Designing an antibody Fv against a bacterial acylphosphatase

This site on a bacterial acylphosphatase poses a mixed chemical problem. Arginines and glutamates lie among aromatic and aliphatic side chains, spread over helices and loops, so a binder must accommodate both signs of charge while covering nonpolar surface. All structures and binding outcomes here are computed, and none has been measured.

Target: MRSVKLKIYGKVQGVYFRVHTQENARQLSLNGYVKNCPDGTVEALAEGDDKNVEAFIEWCRKGPIEASVLRVDIHESTVKNYSGFAILRD

Starting Fv: VH: QVQLVQSGAEVKKPGASVKVSCKASGYTSTNGYINWVRQAPGQGLEWMGWIDVDDGETNYAQKVQGRVTMTADTSTSTAYMDLRSLRSDDTAVYYCARELDDPEYFTFLGMAVWGQGTTVTVSS VL: DIVMTQTPLSLSVTPGQPASISCKSSQSLVYFFGRTYFYWYLQKPGQPPQLLIYEASNRFSGVPDRFSGSGSGTDFTLKISRVEAEDVGIYYCMQDLKSPHTFGQGTKVEIK

The two are predicted to dock like this:
């Protein structure tokens, strides 16, 4: 069981990033969230099986086809037992 | 049941602008995207862009980039498409269409709900 | 841009007979987790378009089971097993993998 918080830099807004991230996380049975940040980045938190968290990180390095991901900052976090994977819009 | 109701027909001269409204009513989801699609007389469908109505995130077709602005007002459940510097080849029916996302499923359903269309005629 | 090419552009069908429409994309529409970014729409006379098929093969709610979609990658087919009068209109394929989202040219289906 692992929890990570990601900050994703690049051309990552206006490219369907959040909806594809939610779909990826659900396919990998991960819980957490994804949101757009005011600074133009995308923030995601994913918790679940270690192997699936790693696969999620690797997907975020690529992103959806129209995205250009320049950098992903990864921070380990404490498992919070989120229910499902949500898109946050505040 | 979600419905999208658009503003009425417009007649414009070249160089003017037009703002088409798209109001959601009935069952409404504030999550998801409003797409704008136009259809010139006797022609096929042309996608113009989308807006995420919850935070204003947009994606515009390159062909209309710089001339189009899409906005949303969540307090009135209304999306807007503003097209400037009109040309005669902007004469079309303009549709809004809502993408649906079911938070309990792994798939998106595409443009499931369409407005009735707004005819914009650009003539000198 | 991804070009969507429909064949035929016009189809005249005897009522109760099958119809088949092909759509080819200029590049694969399969990407993330094997998802296919492909849709079929119907525009009946005087009406806005309506969604028929999503992800190449899934019928949207309320679409009769005489409509079926198939295909993957670049080659897609819509079949109507028994054409009815209410099926008259213009059928469009569409992709949303890349901006701009693009439609095929349309296939007009009419009853002869």
């Amino acid at each position: 069981m692992r929890s990570v918080k990601l900050k994703i830099y690049g051309k990552v807004q206006g490219v369907y990033f959040r909806v594809h991230t939610q779909e990826n996380a659900r396919q990998l049975s991960l819980n957490g969230y994804v949101k757009n940040c005011p600074d133009g980045t995308v923030e995601a938190l994913a918790e679940g099986d270690d192997k699936n968290v790693e696969a999620f990180i690797e997907w975020c390095r690529k992103g959806p086809i129209e995205a250009s991901v320049l950098r992903v900052d990864i921070h380990e976090s404490t498992v919070k037992n989120y229910s499902g994977f949500a898109i946050l819009r505040d | 049941q979600v419905q999208l109701v658009q503003s009425g027909a417009e007649v414009k001269k070249p160089g003017a602008s037009v703002k088409v409204s798209c109001k959601a009513s009935g069952y409404t989801s504030t999550n998801g995207y409003i797409n704008w699609v136009r259809q010139a007389p006797g022609q096929g469908l042309e996608w113009m862009g989308w807006i995420d109505v919850d935070d204003g995130e947009t994606n515009y077709a390159q062909k209309v980039q710089g001339r189009v602005t899409m906005t949303a007002d969540t307090s009135t459940s209304t999306a807007y498409m503003d097209l400037r510097s009109l040309r005669s080849d902007d004469t079309a029916v303009y549709y809004c269409a809502r993408e649906l996302d079911d938070p309990e499923y792994f798939t998106f359903l595409g443009m499931a709900v369409w407005g009735q269309g707004t005819t914009v005629t650009v003539s000198s | 841009d991804i070009v969507m090419t429909q064949t035929p552009l016009s189809l005249s069908v005897t009522p109760g007979q099958p119809a088949s429409i092909s759509c080819k994309s200029s590049q694969s529409l399969v990407y993330f987790f094997g998802r296919t970014y492909f849709y079929w729409y119907l525009q009946k006379p005087g009406q806005p378009p309506q969604l028929l098929i999503y992800e190449a093969s899934n019928r949207f709610s309320g679409v009769p089971d005489r409509f079926s979609g198939s295909g993957s990658g670049t080659d897609f087919t819509l079949k109507i097993s028994r054409v009815e009068a209410e099926d008259v209109g213009i059928y469009y394929c569409m992709q949303d993998l890349k901006s701009p989202h693009t439609f095929g040219q349309g296939t007009k289906v009419e009853i002869k």

Heavy and light chain residues carry the prefixes H: and L:, and target residues have no prefix. Numbering is sequential along each chain. Each variant is made from the parent, the best design so far, and compared with it.

(1) The variant modeled here carries L:R35S and L:S99I, and it appears to impair binding. In the parent, L:R35 forms a salt bridge with E23, and the backbone of L:S99 hydrogen-bonds to E66. Serine cannot pair with the glutamate's charge, a plausible cost, but the variant has no reliable pose to confirm this. The starting design remains the parent.

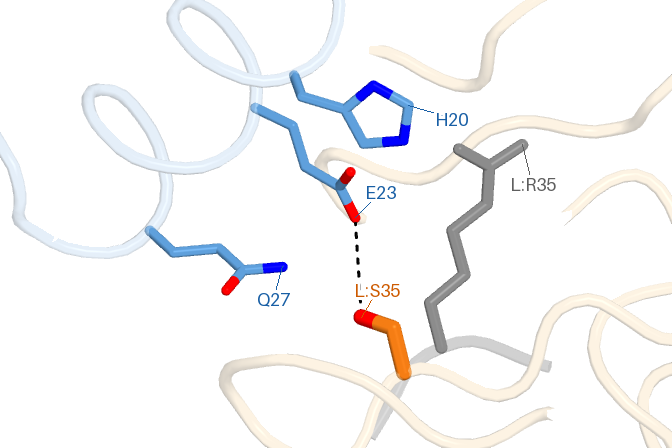
L:R35S near H20, E23 and Q27, with the old side chain gray, the new one orange and target residues blue. Dashes in these pictures mark polar contacts in a single prediction; the text counts only contacts that most of the models share.

(2) Versus the parent, H:G32P with L:S99L is predicted to bind better. Proline packs against R89, which glycine only grazed. At L:99, the backbone hydrogen bond to E66 gives way to leucine packing on Y16 and E66. Elsewhere, H:F108 gains contact with E23, and L:H101 a hydrogen bond to Y16. Added packing may explain the gain, though neither substitution is isolated. Both are carried forward.

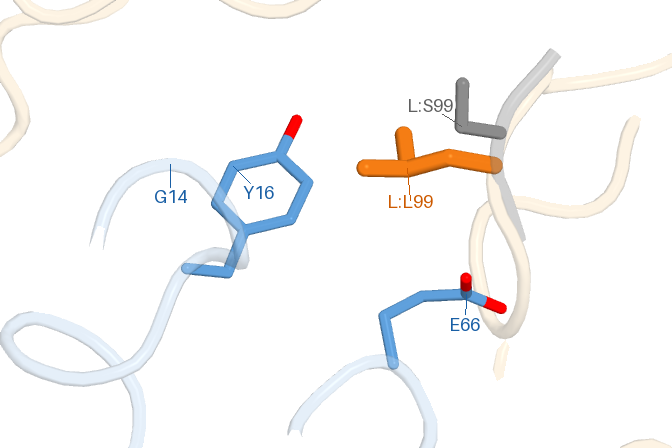
L:S99L beside G14, Y16 and E66.

(3) The computed outcome of H:Y33R with H:D52P is a large loss of binding. The parent's H:Y33 lies against Y16 and V19, while H:D52 pairs with R18 and R89. The variant cannot be placed with confidence, but removing an acid and adding a base near these arginines is probably unfavorable. The parent is kept.

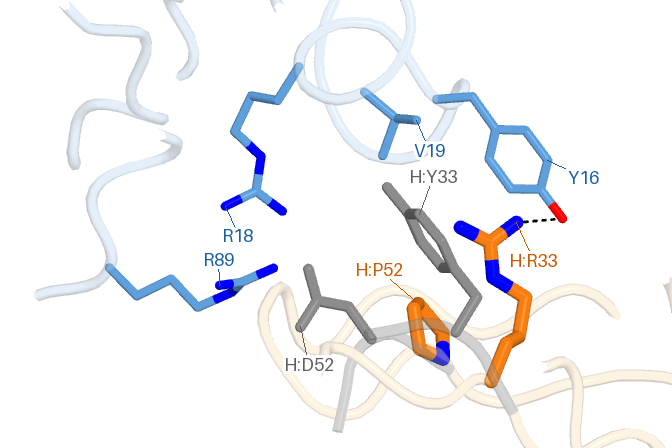
H:Y33R and H:D52P with Y16, R18, V19 and R89.

(4) In comparison to the parent, the binder carrying H:D54E, H:D55Y, H:E57W and L:Y31F shows a steep drop in predicted affinity. The original acids form salt bridges with R18 and R89, and H:E57 also hydrogen-bonds to G14 and N36. L:Y31 hydrogen-bonds to the G63 backbone. No dependable pose emerges. Trading acids for bulky aromatics is a likely cause, although the lost tyrosine hydroxyl may contribute. All four are discarded.

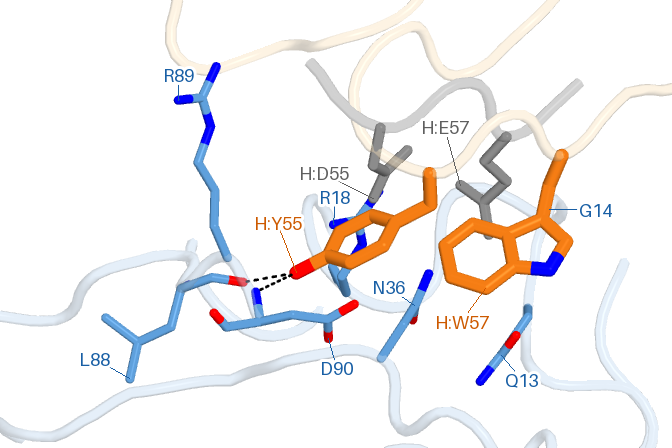
H:E57W and H:D55Y amid target residues including G14, R18, N36 and R89.

(5) The variant assessed here combines H:F108I and L:Y31R, and its modeled binding is much weaker than the parent's. H:F108 ordinarily covers V19, H20 and E23, and L:Y31 rests on P64 and I65. Both flat rings are removed, and arginine could also be repelled by nearby K62. With the new pose uncertain, these remain inferences. Neither substitution is kept.

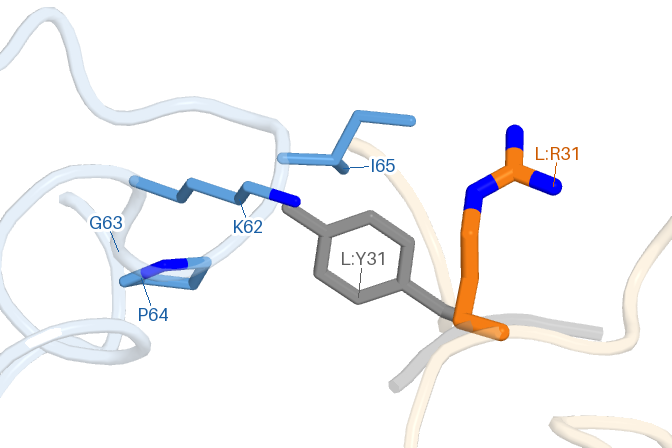
L:Y31R, overlaid on the parent's pose, near K62, G63, P64 and I65.

(6) Modeled together, H:D54E, H:F108V, L:K98D and L:L99P appear to impair binding. In the parent, these positions meet R89, the helix around V19, I65 and E66, and Y16. Aspartate at L:98 could repel E66, while valine and proline offer less surface for packing. The model yields no trustworthy arrangement to distinguish these effects, and the parent stands.

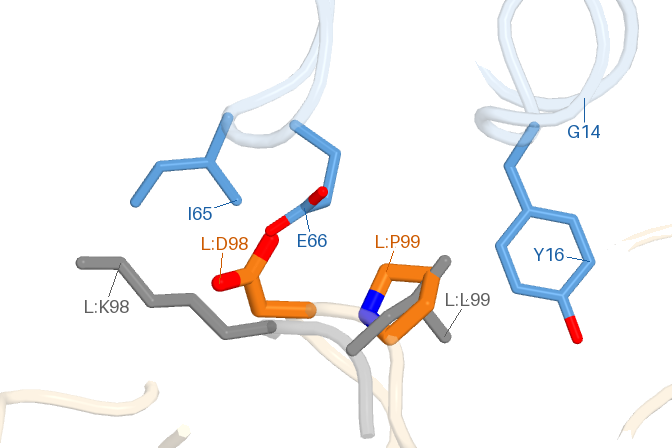
L:K98D and L:L99P beside G14, Y16, I65 and E66.

(7) Versus the parent, H:N35R with H:F106Y binds far worse in the prediction. H:N35 only brushes Y16, whereas H:F106 packs on R26 and hydrogen-bonds to Q27 through its backbone. A long, charged arginine may not fit beside Y16, but the variant's placement is unresolved and the old contacts do not settle the cause. Both substitutions are dropped.

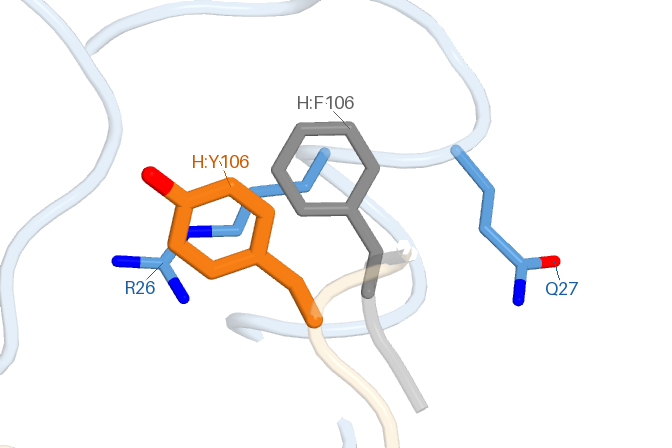
H:F106Y, superimposed on the parent's pose, beside R26 and Q27.

(8) The expected outcome of H:P32T with L:Y31D is a large loss of binding. The proline that packs on R89 is replaced, as is the tyrosine that spans G63, P64 and I65. No convincing complex results. A short carboxylate seems poorly suited to this largely nonpolar loop, and every replacement of L:Y31 so far accompanies a loss, though always alongside other changes. The parent is retained.

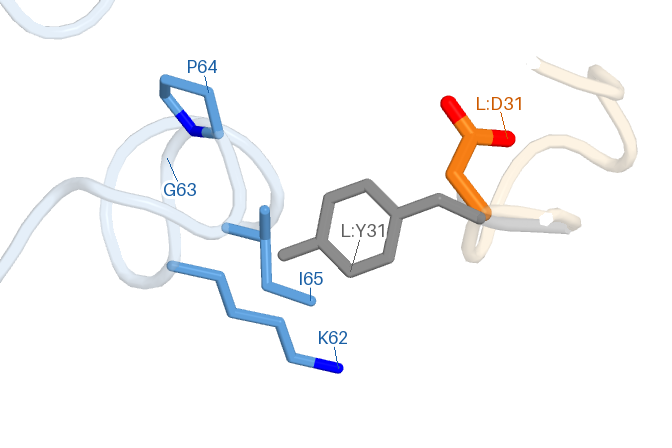
L:Y31D, laid onto the parent's pose, near K62, G63, P64 and I65.

(9) Compared with the parent, the binder carrying H:D101F and L:F32D has much lower predicted affinity. H:D101 has no persistent target contact, while L:F32 packs against W59. The variant's binding mode is undetermined, but exchanging an aromatic partner of tryptophan for a charge that prefers water is plausibly costly. Neither change is adopted.

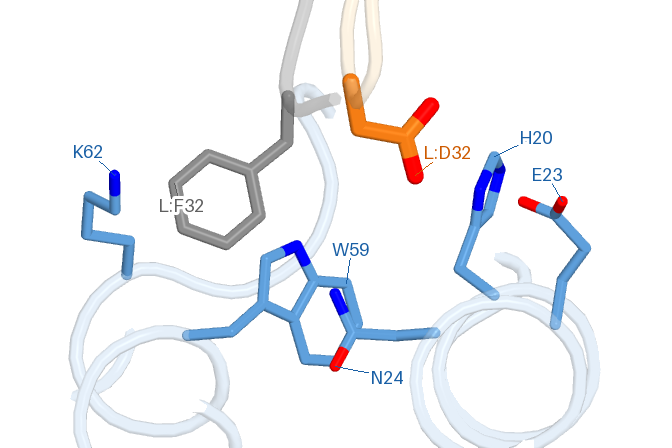
L:F32D with H20, E23, N24, W59 and K62.

(10) Here the variant is H:D52W with L:L99G, and its computed binding is weaker than the parent's. Tryptophan cannot reproduce the salt bridges from H:D52 to R18 and R89, and glycine has no side chain to lay against Y16 and E66. Either loss could matter, and no firm pose is available. The parent is unchanged.

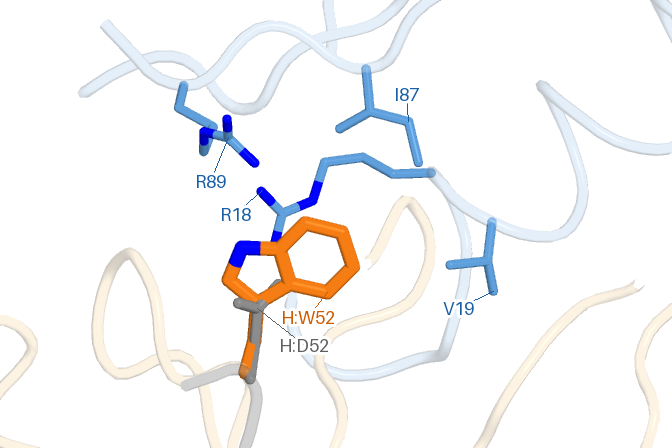
H:D52W among R18, V19, I87 and R89.

(11) The pair modeled next is H:W50D and H:F106G, and it appears to enhance binding greatly. Aspartate keeps the hydrogen bond and packing that tryptophan made with Y16, but leaves G14. Glycine gives up the packing on R26 and the bond to Q27, and only skims the helix. H:N59 shifts its hydrogen bond from G14 to Y16, and H:T30 gains one to R26, while the contacts of H:P32 with R89 and H:E99 with Y16 lapse. Removing bulky rings may let the loops settle more favorably, although the credit cannot be divided. This variant becomes the parent.

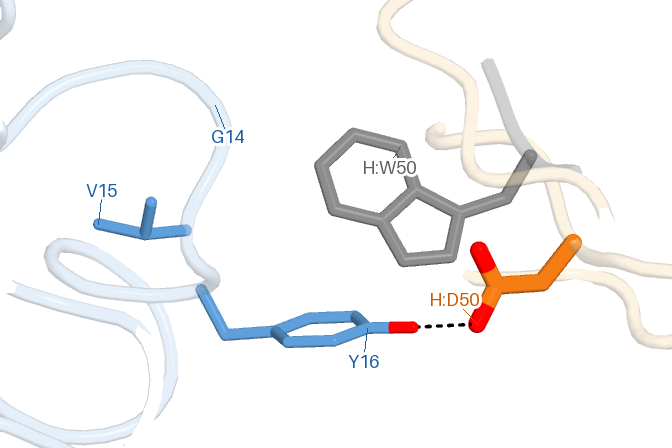
H:W50D beside G14, V15 and Y16.

(12) Versus this parent, H:D54S with H:Y105V is predicted to bind worse. Serine still touches R89, but a hydrogen bond replaces the salt bridge, and H:D55 also loses its pairing with R89. Valine abandons the tyrosine's faint contact with R26 and Q27, and the contacts of H:T107 and H:F108 rearrange. Weaker charge pairing at R89 is a reasonable explanation. The variant is set aside.

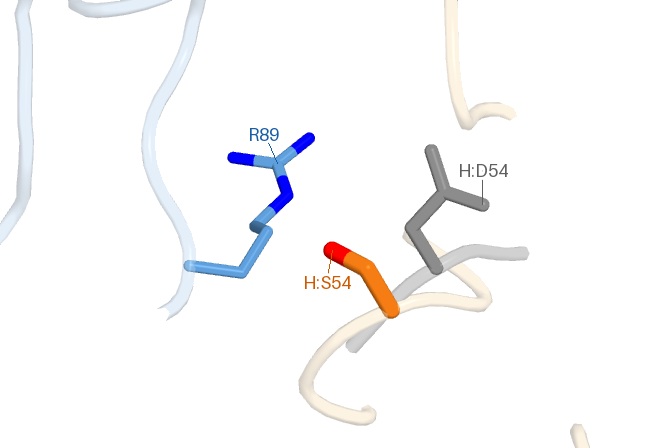
H:D54S next to R89.

(13) The modeled outcome of H:T30Q with H:F108T is a severe loss of binding. Glutamine forgoes the hydrogen bond to R26 and instead meets A86, I87 and R89. Threonine at H:108 makes no lasting contact, where phenylalanine packed on V19 and E23 and bonded to E23 through its backbone. The new contacts apparently do not compensate for releasing the helix. The parent stays.

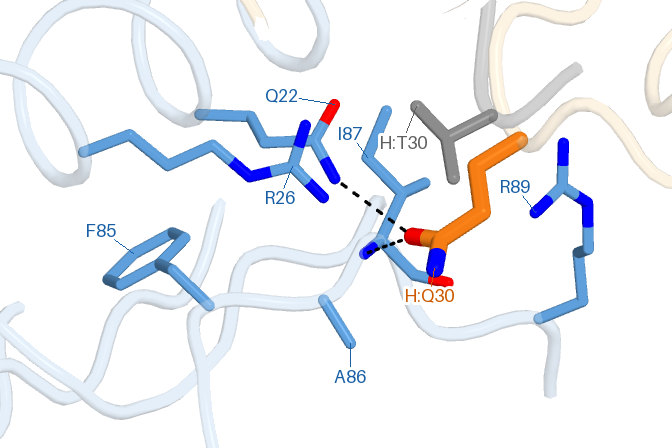
H:T30Q with Q22, R26, A86, I87 and R89, the parent being overlaid on the variant's pose.

(14) In comparison to the parent, the binder carrying H:N31R, H:D55V, H:F108M and L:F32R shows a large fall in computed affinity. H:R31 reaches V19 and Q22 but brings positive charge close to R26. Valine loses the salt bridges to R18 and R89, and methionine keeps E23 but not V19. L:R32 still packs on W59 and K62 and adds hydrogen bonds to the backbone of E58, W59 and G63. Poorer charge matching and lost packing probably outweigh those bonds. None of the four is retained.

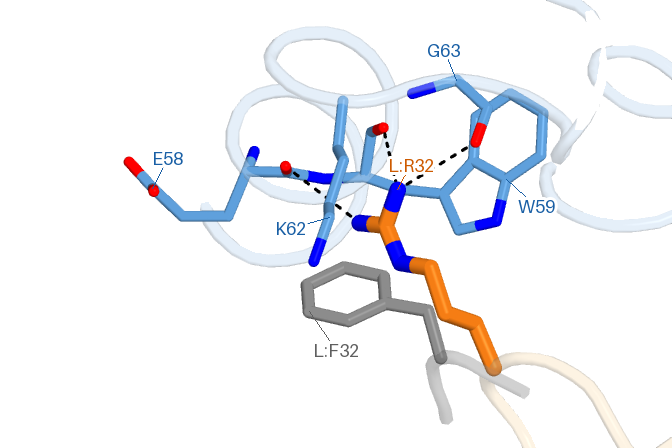
L:F32R against E58, W59, K62 and G63.

(15) The variant assessed here carries H:P32G, H:D50W, H:L109I and L:L97I, and its predicted binding is far weaker than the parent's. The first two restore starting residues, removing a proline that lightly touches V19 and R89 and an aspartate bonded to Y16. L:L97 packs on I65, while H:L109 has no regular contact. The pose is unreliable, but the result agrees with the earlier gains involving H:P32 and H:D50, without isolating either. The parent is kept.

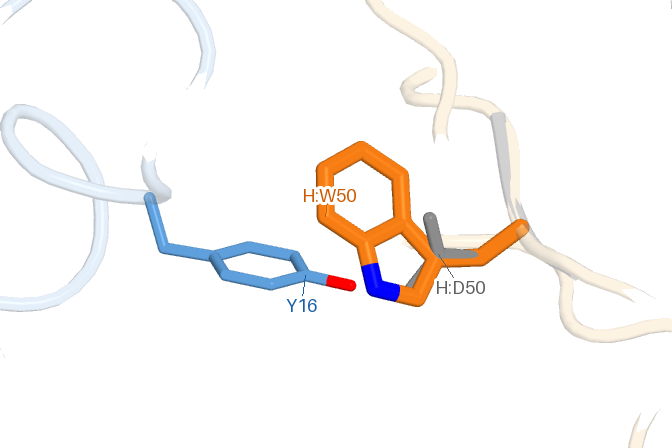
H:D50W, placed on the parent's pose, beside Y16.

(16) Modeled as a set, H:Y105R, H:T107L, H:F108Y and H:L109I appear to enhance binding. H:R105 hydrogen-bonds to Q27 through its backbone, where tyrosine made only glancing contact. Leucine exchanges threonine's hydrogen bond to Q27 for packing on E23 and Q27. H:Y108 preserves the phenylalanine's contacts with V19 and E23 and adds a hydrogen bond to Q22. H:I109 stays clear of the target, and H:P32 now packs on V19. Fuller coverage of the helix probably accounts for the gain. All four are carried forward.

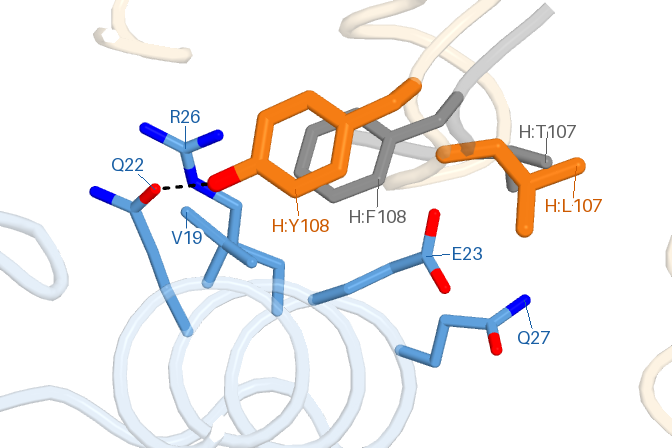
H:F108Y and H:T107L against V19, Q22, E23, R26 and Q27.

Variant 16 is the best design overall, with a confidently modeled interface and far stronger predicted binding than the start. It carries H:G32P, H:W50D, H:Y105R, H:F106G, H:T107L, H:F108Y, H:L109I and L:S99L.

Final Fv: VH: QVQLVQSGAEVKKPGASVKVSCKASGYTSTNPYINWVRQAPGQGLEWMGDIDVDDGETNYAQKVQGRVTMTADTSTSTAYMDLRSLRSDDTAVYYCARELDDPERGLYIGMAVWGQGTTVTVSS VL: DIVMTQTPLSLSVTPGQPASISCKSSQSLVYFFGRTYFYWYLQKPGQPPQLLIYEASNRFSGVPDRFSGSGSGTDFTLKISRVEAEDVGIYYCMQDLKLPHTFGQGTKVEIK

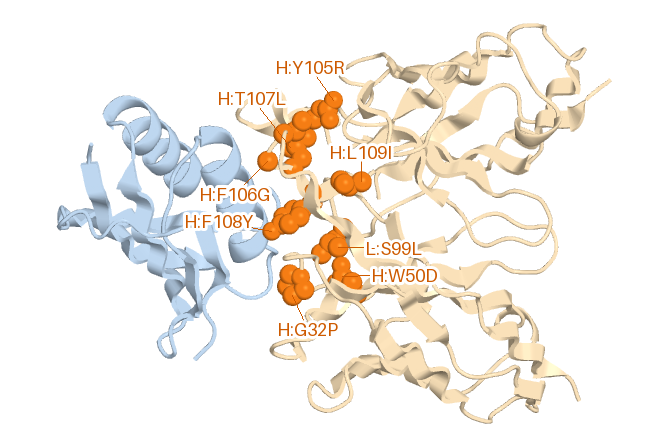
The final complex, with the target pale blue, the binder pale orange and side chains that differ from the start as orange spheres.

The predictions favor matched charges flanked by close packing, although every variant combines substitutions, so individual preferences are inferred. R18 and R89 are best met by acids at H:52, H:54, H:55 and H:57, and E23 by L:R35. Y16 suits the ring of H:Y33, small polar partners at H:50 and H:59, and leucine at L:99. The helix from V19 to Q27 favors threonine at H:30, proline at H:32, leucine at H:107 and an aromatic at H:108, preferably tyrosine, with glycine nearby at H:106. The surface from W59 to I65 favors rings at L:31 and L:32.

The changes to avoid are neutralizing the acidic cluster, placing arginine at H:31 close to R26, putting charges at L:31 or L:32, removing the ring at H:108, and restoring tryptophan at H:50.